Side-chain preferences of a minibinder against a Flavobacteriia membrane-binding protein

The target was a membrane-binding protein from Flavobacteriia, or possibly a single domain of it. Its site consisted mainly of β-strands rich in aromatic and aliphatic side chains, with several charged residues in the adjoining loops.

Target sequence: MKALMTICGLLFLSFGFAQEVKPTAEEIAPDTYRVKYYHDNGKVMHEGNYVDGKSNGLWKSYDENGGLIAEGSFKDGKKAGLWNFYKGNEVSSVSYEDNTIAEVKKFYTNNLAVK

Starting minibinder, 65 residues: MSKKEKLEKKAEEQDKVFKELGALYNAGNRKKFVELLYKKAKEDPPYMALDPGAQVEIEDYLKKQ

In silico complex, binder last:
């Protein structure tokens, strides 16, 4: 048992895995699950809710350092409303209607605070 | 299979795809990245919704404007 765990740890390096942190799902209300996906370093990569098996409400994505790179909402599995995507000092503010882009605006944080 | 078990299996499969997309993106293999992204685009959450997939969607929109 202990020897197997040690070997598993070493094989873990061989597969990058083997020990990748698996996504988690927690039921927070009927048919509503809070889901988190993780980077290999254990920090959150994506998080949000599923309702009736479809993404719903606020979702966020982060880089490997915990920096926010995307946020916005889903309705019945489709992007809806305002989404912000962060890349360096550039913010892409994207308006969605029924999973379809309606408008894209770009601006830069060196002139304004980024939210 | 319970609803929770179905979601957990879905999340595990999606995690593999997110990791494959990340690897293709980091390797600079735009052709295979875009091919896989569009193949999976109907899955939930949409792979185009989450960076780096969103950049492809934004670029495609801006080209049509």
């Amino acid at each position: 048992m202990k020897a197997l765990m040690t070997i598993c740890g070493l094989l873990f390096l061989s597969f990058g895995f083997a020990q990748e942190v698996k996504p988690t799902a927690e039921e927070i209300a009927p048919d509503t699950y809070r889901v988190k996906y993780y980077h290999d370093n254990g920090k959150v990569m994506h998080e949000g809710n599923y309702v009736d098996g479809k993404s719903n409400g606020l979702w966020k994505s982060y880089d490997e350092n915990g920096g926010l790179i995307a946020e916005g909402s889903f309705k019945d599995g489709k992007k809806a409303g305002l989404w912000n995507f962060y890349k360096g000092n550039e913010v892409s503010s994207v308006s969605y209607e029924d999973n379809t882009i309606a408008e894209v605006k770009k601006f830069y944080t060196n002139n304004l605070a980024v939210k | 299979m319970s609803k929770k078990e179905k979601l957990e299996k879905k999340a595990e499969e999606q995690d593999k795809v997110f990791k494959e997309l990340g690897a293709l993106y980091n390797a600079g293999n735009r052709k295979k990245f875009v091919e896989l992204l569009y193949k999976k685009a109907k899955e939930d959450p949409p792979y185009m919704a989450l960076d780096p997939g969103a950049q492809v969607e934004i670029e495609d929109y801006l080209k049509k404007q």

The binder's first helix lay against target residues P23, Y33, Y37 and Y50. Its third helix and the following loop met W59, F74 and W83, and its fourth helix covered F85, V94, I101 and V104. All structures were predicted, and all changes in binding were computed from them rather than measured. Each variant introduced one mutation into the working design, meaning the best-ranked sequence up to that point.

Mutating E to L at position 8, in the first helix, was predicted to strengthen binding greatly. The glutamate had only grazed target A25, whereas leucine settled against both T24 and A25. A nonpolar side chain probably suited their methyl groups better than a carboxylate, which is costly to remove from water. L8 entered the working design.

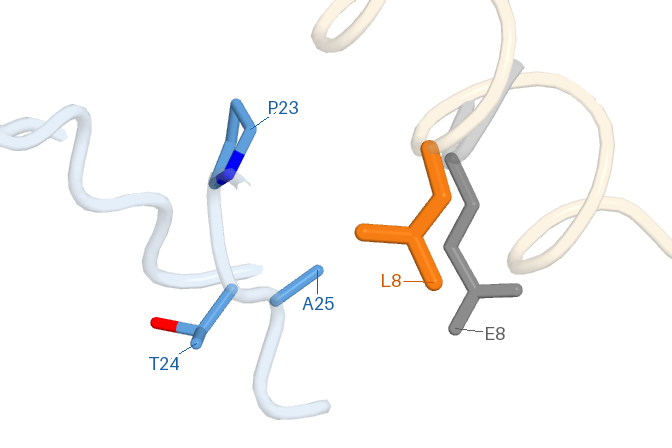
E to L at position 8, with the old side chain in gray, the new one in orange and target residues P23, T24 and A25 in blue. In every panel, a dashed line is a polar contact in that particular model; the text follows the consensus of the predictions, so the two can differ.

In the fourth helix, E to Q at position 57 was expected to hurt. Glutamine preserved the hydrogen bond to target Y96 and the contact with I101, but the salt bridge to K79 became a hydrogen bond. Since the two side chains are nearly alike in shape, the missing charge was the likely cause, and glutamate stayed.

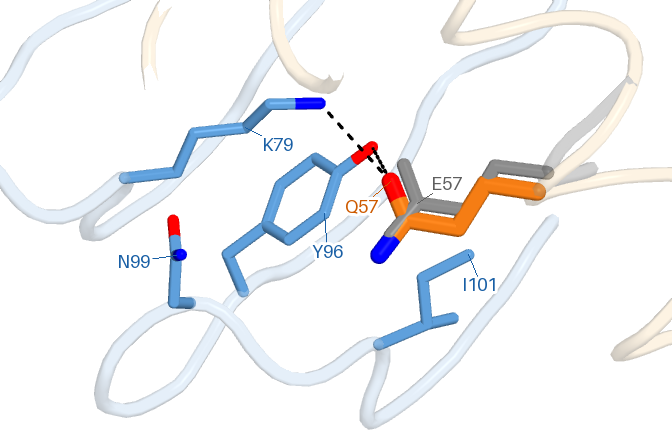
E to Q at position 57, beside target K79, Y96, N99 and I101.

The modelled interaction became much weaker with I to N at position 58. Isoleucine had rested on a hydrophobic patch formed by target F85, V94 and V104, where the polar asparagine found no lasting partner. The binder also shifted, and its D44 lost hydrogen bonding to target S55. This suggested that I58 helped to seat the whole binder, and the variant was discarded.

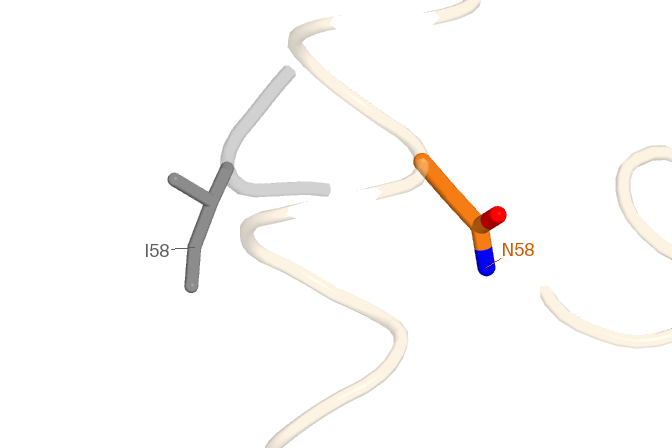
I to N at position 58, with the old binder superimposed on the new pose.

A turn further along that helix, Y to S at position 61 was predicted to diminish binding sharply. Tyrosine had covered target I101 and V104 while hydrogen bonding to the backbone of A102. Serine held only the I101 contact, apparently being too short to replace either the ring's surface or its distant hydroxyl. Tyrosine was retained.

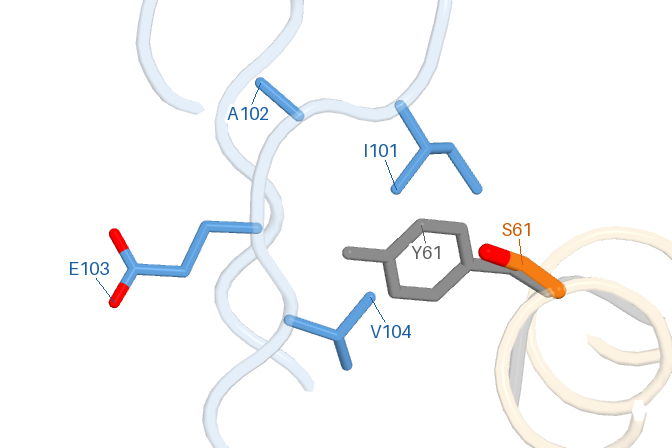
Y to S at position 61, with target I101, A102, E103 and V104.

F to R at position 18, in the first helix, weakened the modelled interaction. The phenylalanine ring had lain among target Y37, M45 and H46, of which arginine reached only M45. The neighbouring binder residue K19 also lost its bonds to target Y38 and D40. A flexible, charged chain seemed a poor substitute for the ring, and F18 remained.

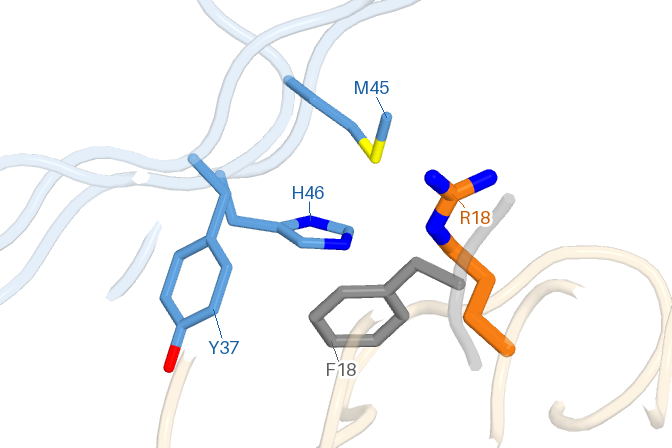
F to R at position 18, among target Y37, M45 and H46.

Changing K to Q at position 19 was expected to hurt considerably. Lysine had formed a salt bridge with target D40, hydrogen bonded to the backbone of Y38 and leaned against H39 and D40. Glutamine merely brushed Y38, D40 and M45. Both the reach and the charge of lysine plausibly mattered, and it was kept.

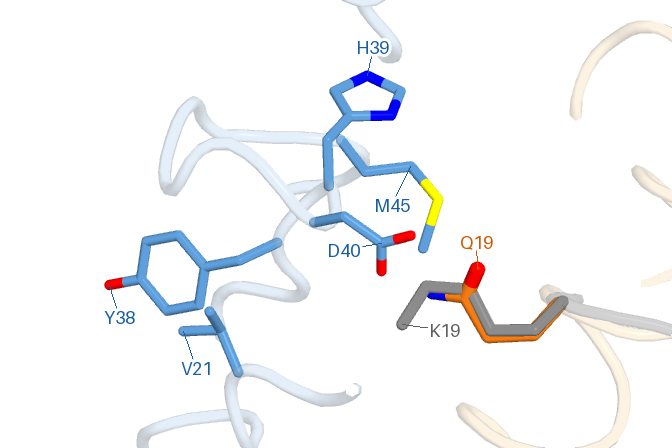
K to Q at position 19, near target Y38, H39, D40 and M45.

With Q to E at position 55, in the fourth helix, predicted binding was essentially unchanged. Simple contact with target K87 became a salt bridge, while elsewhere binder D44 lost its hydrogen bonding to target S55. The new ion pair may have been offset by such losses or by the cost of desolvation. The mutation was not adopted.

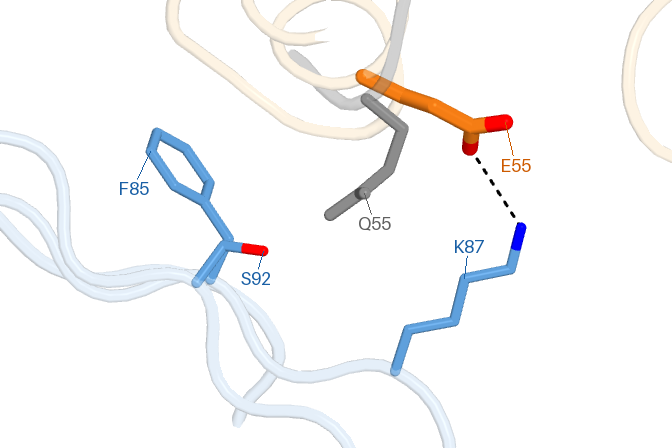
Q to E at position 55, alongside target F85, K87 and S92.

Near the binder's amino terminus, K to A at position 4 was predicted to weaken binding. Both residues touched target Y33, although a methyl group offers an aromatic ring less surface than the long stem of lysine. Binder L8 also lost target A25 as binder E12 gained P23, hinting at a small adjustment of the helix. Lysine stayed.

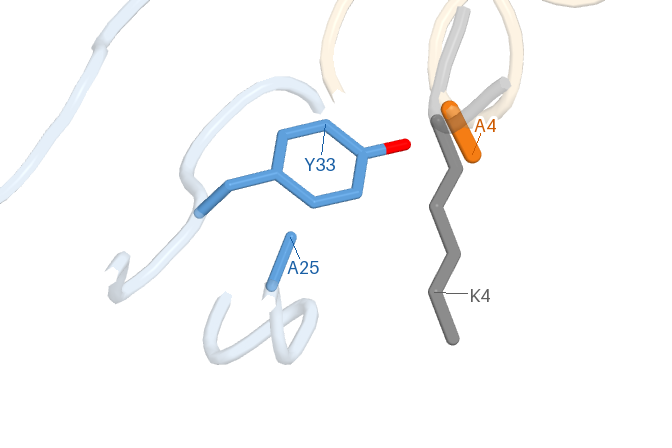
K to A at position 4, with target A25 and Y33.

A to D at position 49, in the third helix, diminished predicted binding. Alanine had nestled against target F74, K79 and W83; aspartate instead touched I69 and hydrogen bonded to S61. Meanwhile, binder E57 lost its bonds to target K79 and Y96, and binder I58 parted from V104. The largely aromatic niche appeared ill suited to a carboxylate, and alanine was retained.

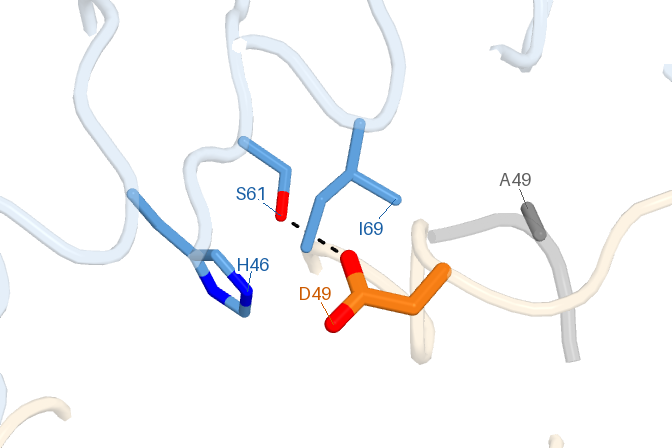
A to D at position 49, with the old binder overlaid on the new pose near target H46, S61 and I69.

The mutation E to K at position 57 made the modelled interaction far weaker. Glutamate's links to target K79, Y96 and I101 all disappeared, and lysine formed no stable contact in their place. Repulsion from K79 would explain why reversing the charge cost more than neutralizing it with glutamine. The working design was unchanged.

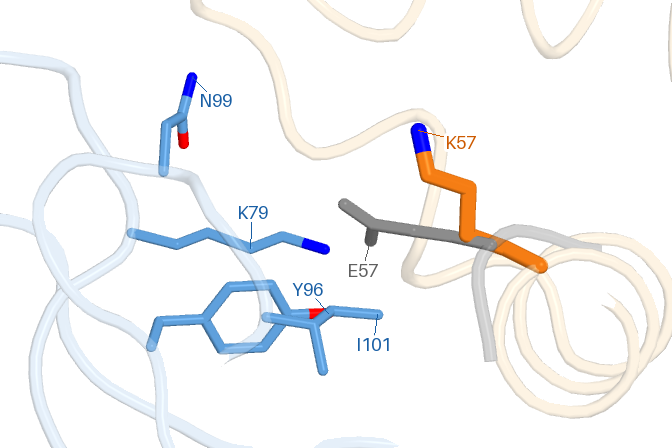
E to K at position 57, near target K79, Y96, N99 and I101.

In the third helix, P to I at position 46 was predicted to boost binding substantially. Proline had touched target F74, and isoleucine extended this contact to W59. Binder P45 gained target N99 and binder D15 gained Y37, although binder F18 lost M45 and D44 no longer bonded to S55. Fuller coverage of the aromatic surface probably outweighed those losses, and I46 joined L8 in the working design.

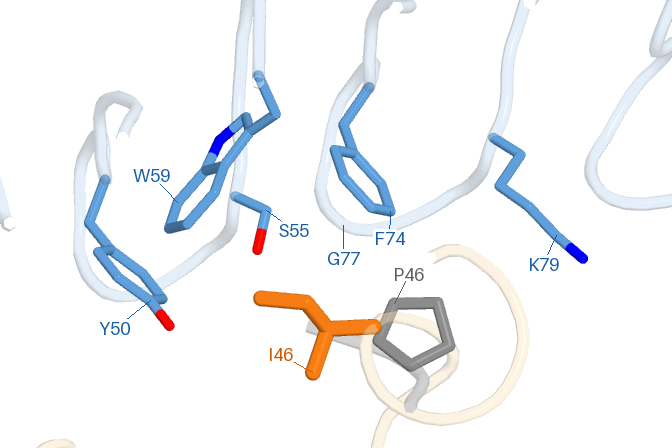
P to I at position 46, with target residues including Y50, S55, W59 and F74.

D to G at position 51, in the loop before the fourth helix, was expected to help. Aspartate had rested against target I69, whereas glycine hydrogen bonded through its backbone to S61. Binder L50 gained contact with target W59 and S61, and binder Q55 with K87. Glycine's flexibility, or the removal of a charge beside I69, may have let the loop settle closer. G51 was carried forward.

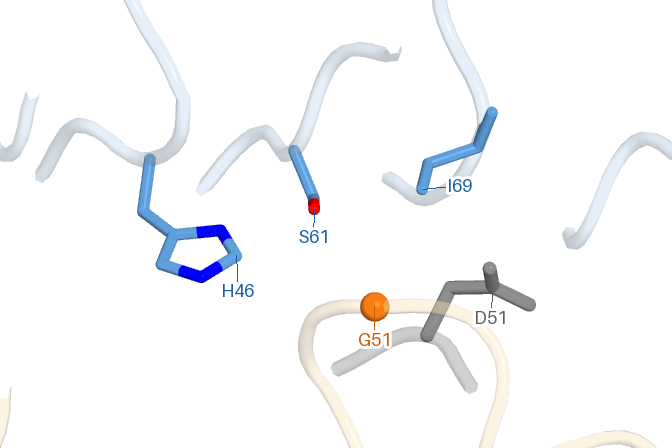
D to G at position 51, beside target H46, S61 and I69.

At the start of the fourth helix, P to V at position 52 made little difference to the modelled interaction. Each side chain only skimmed target I69, so the position seemed peripheral. Binder L50 lost contact with target S61 at no evident cost, and proline remained in place.

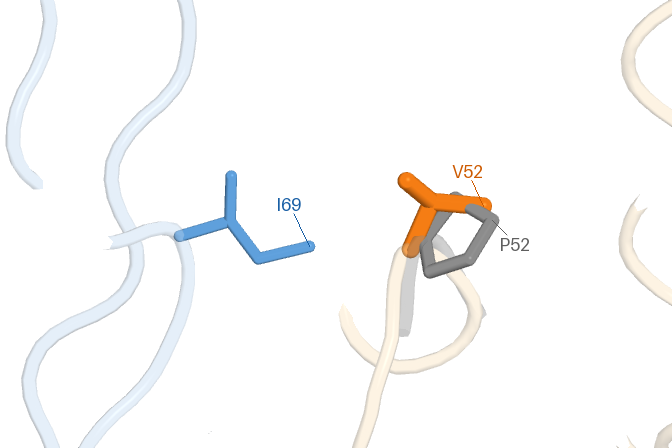
P to V at position 52, next to target I69.

Exchanging E for M at position 57 was predicted to weaken binding. Methionine still lay against target Y96 and I101, but could reproduce neither the salt bridge to K79 nor the hydrogen bond to Y96. Contacts around the binder's loop also rearranged. Nonpolar packing apparently replaced only part of the contribution of glutamate, which was kept.

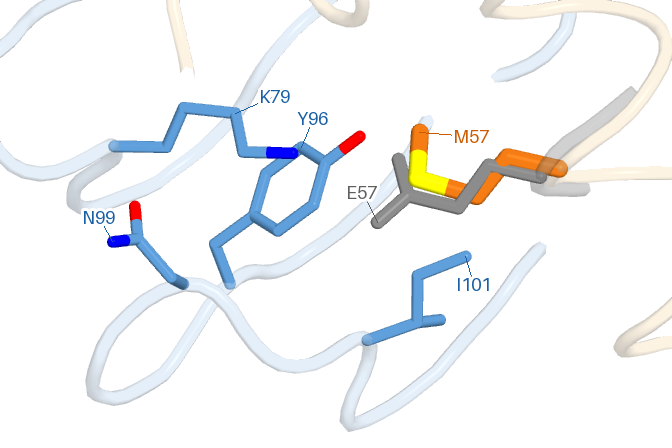
E to M at position 57, with target K79, Y96, N99 and I101.

P to A at position 45, in the third helix, was expected neither to help nor to hurt appreciably. Proline's contact with target N99 gave way to one between alanine and F74, while binder I46 lost target W59 and binder D15 lost Y37. This cautioned against crediting the earlier benefit of I46 to W59 alone. The variant was set aside.

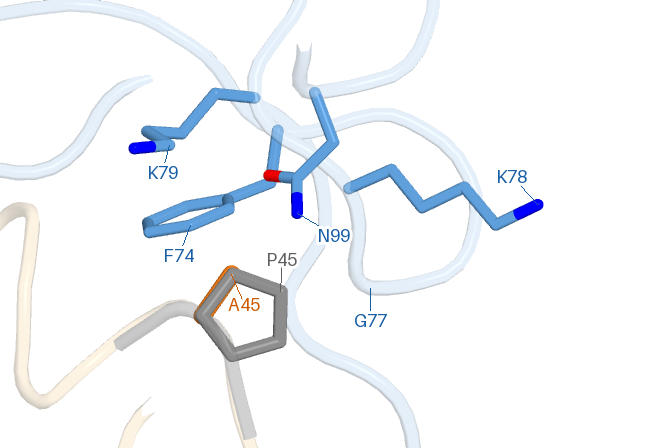
P to A at position 45, near target F74, G77, K78, K79 and N99.

Predicted binding stayed about level after K to Y at position 10, in the first helix. Lysine's hydrogen bond to the backbone of target G53 was lost, and tyrosine made only glancing contact with Y50. That bond presumably contributed little, as is common where water competes for the same partners. The working design kept lysine.

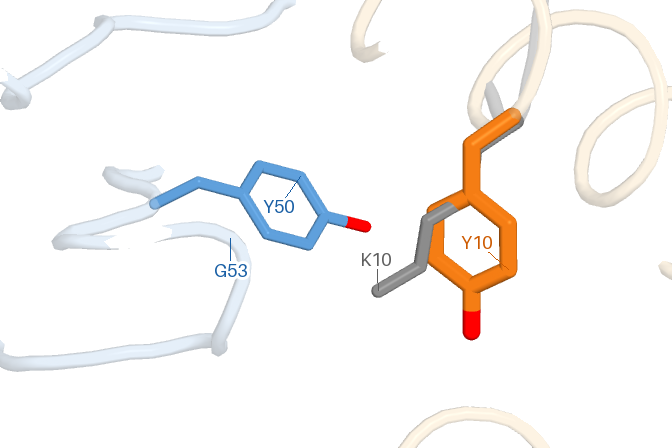
K to Y at position 10, alongside target Y50 and G53.

In the binder's loop, L to F at position 50 left the modelled interaction much as it was. Phenylalanine met the same target residues as leucine, namely H46, W59, S61 and W83, although binder G51 lost its hydrogen bond to S61. The surface seemed to accept either hydrophobic residue without rewarding extra bulk, and leucine stayed.

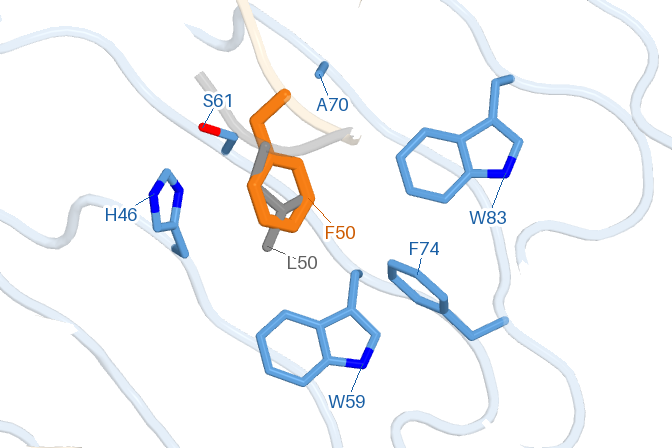
L to F at position 50, among target residues including H46, W59, S61 and W83.

E to L at position 57 was predicted to diminish binding greatly. Glutamate's bonds to target K79 and Y96 vanished, leucine scarcely reached K79 and I101, and binder Q55 lost target K87. Shorter and branched, leucine may have been unable to pack as methionine had, which would account for its larger penalty. It was not adopted.

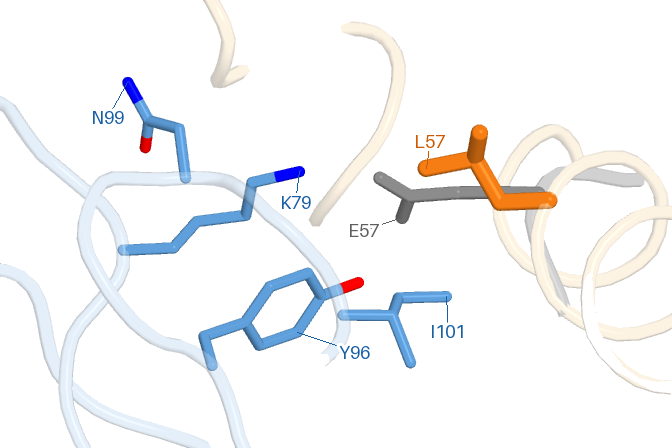
E to L at position 57, beside target K79, Y96, N99 and I101.

The best design overall combined E to L at position 8, P to I at position 46 and D to G at position 51. Its interface was modelled with confidence, and its predicted binding was far stronger than that of the starting design.

Final sequence: MSKKEKLLKKAEEQDKVFKELGALYNAGNRKKFVELLYKKAKEDPIYMALGPGAQVEIEDYLKKQ

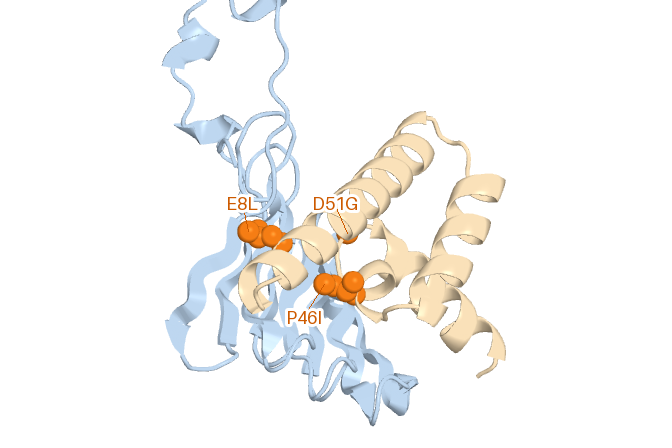
The final complex, with the target in pale blue, the binder in pale orange and side chains differing from the start as orange spheres.

Taken together, the predictions favored hydrophobic coverage of the target's strands, supported by specific charge pairs. In the binder's first helix, this meant leucine at position 8 against target T24 and A25, an aromatic ring at 18 against Y37 and H46, and lysines at 4 and 19, facing Y33 and D40 respectively. In the third helix and loop, they favored isoleucine at 46, a small nonpolar residue at 49, leucine or phenylalanine at 50 and glycine at 51, arranged around target W59, S61, F74 and W83. The fourth helix fared best with glutamate at 57 for target K79 and Y96, a branched hydrophobic residue at 58 for F85, V94 and V104, and tyrosine at 61 over I101 and V104.

The predictions disfavored charge at binder positions 18 and 49, small polar residues at 58 and 61, shorter neutral residues at 4 and 19, and every replacement tried for E57, especially lysine and leucine. Positions 10, 45, 52 and 55 each tolerated the one alternative examined, but even a new salt bridge at 55 brought no clear gain in predicted binding.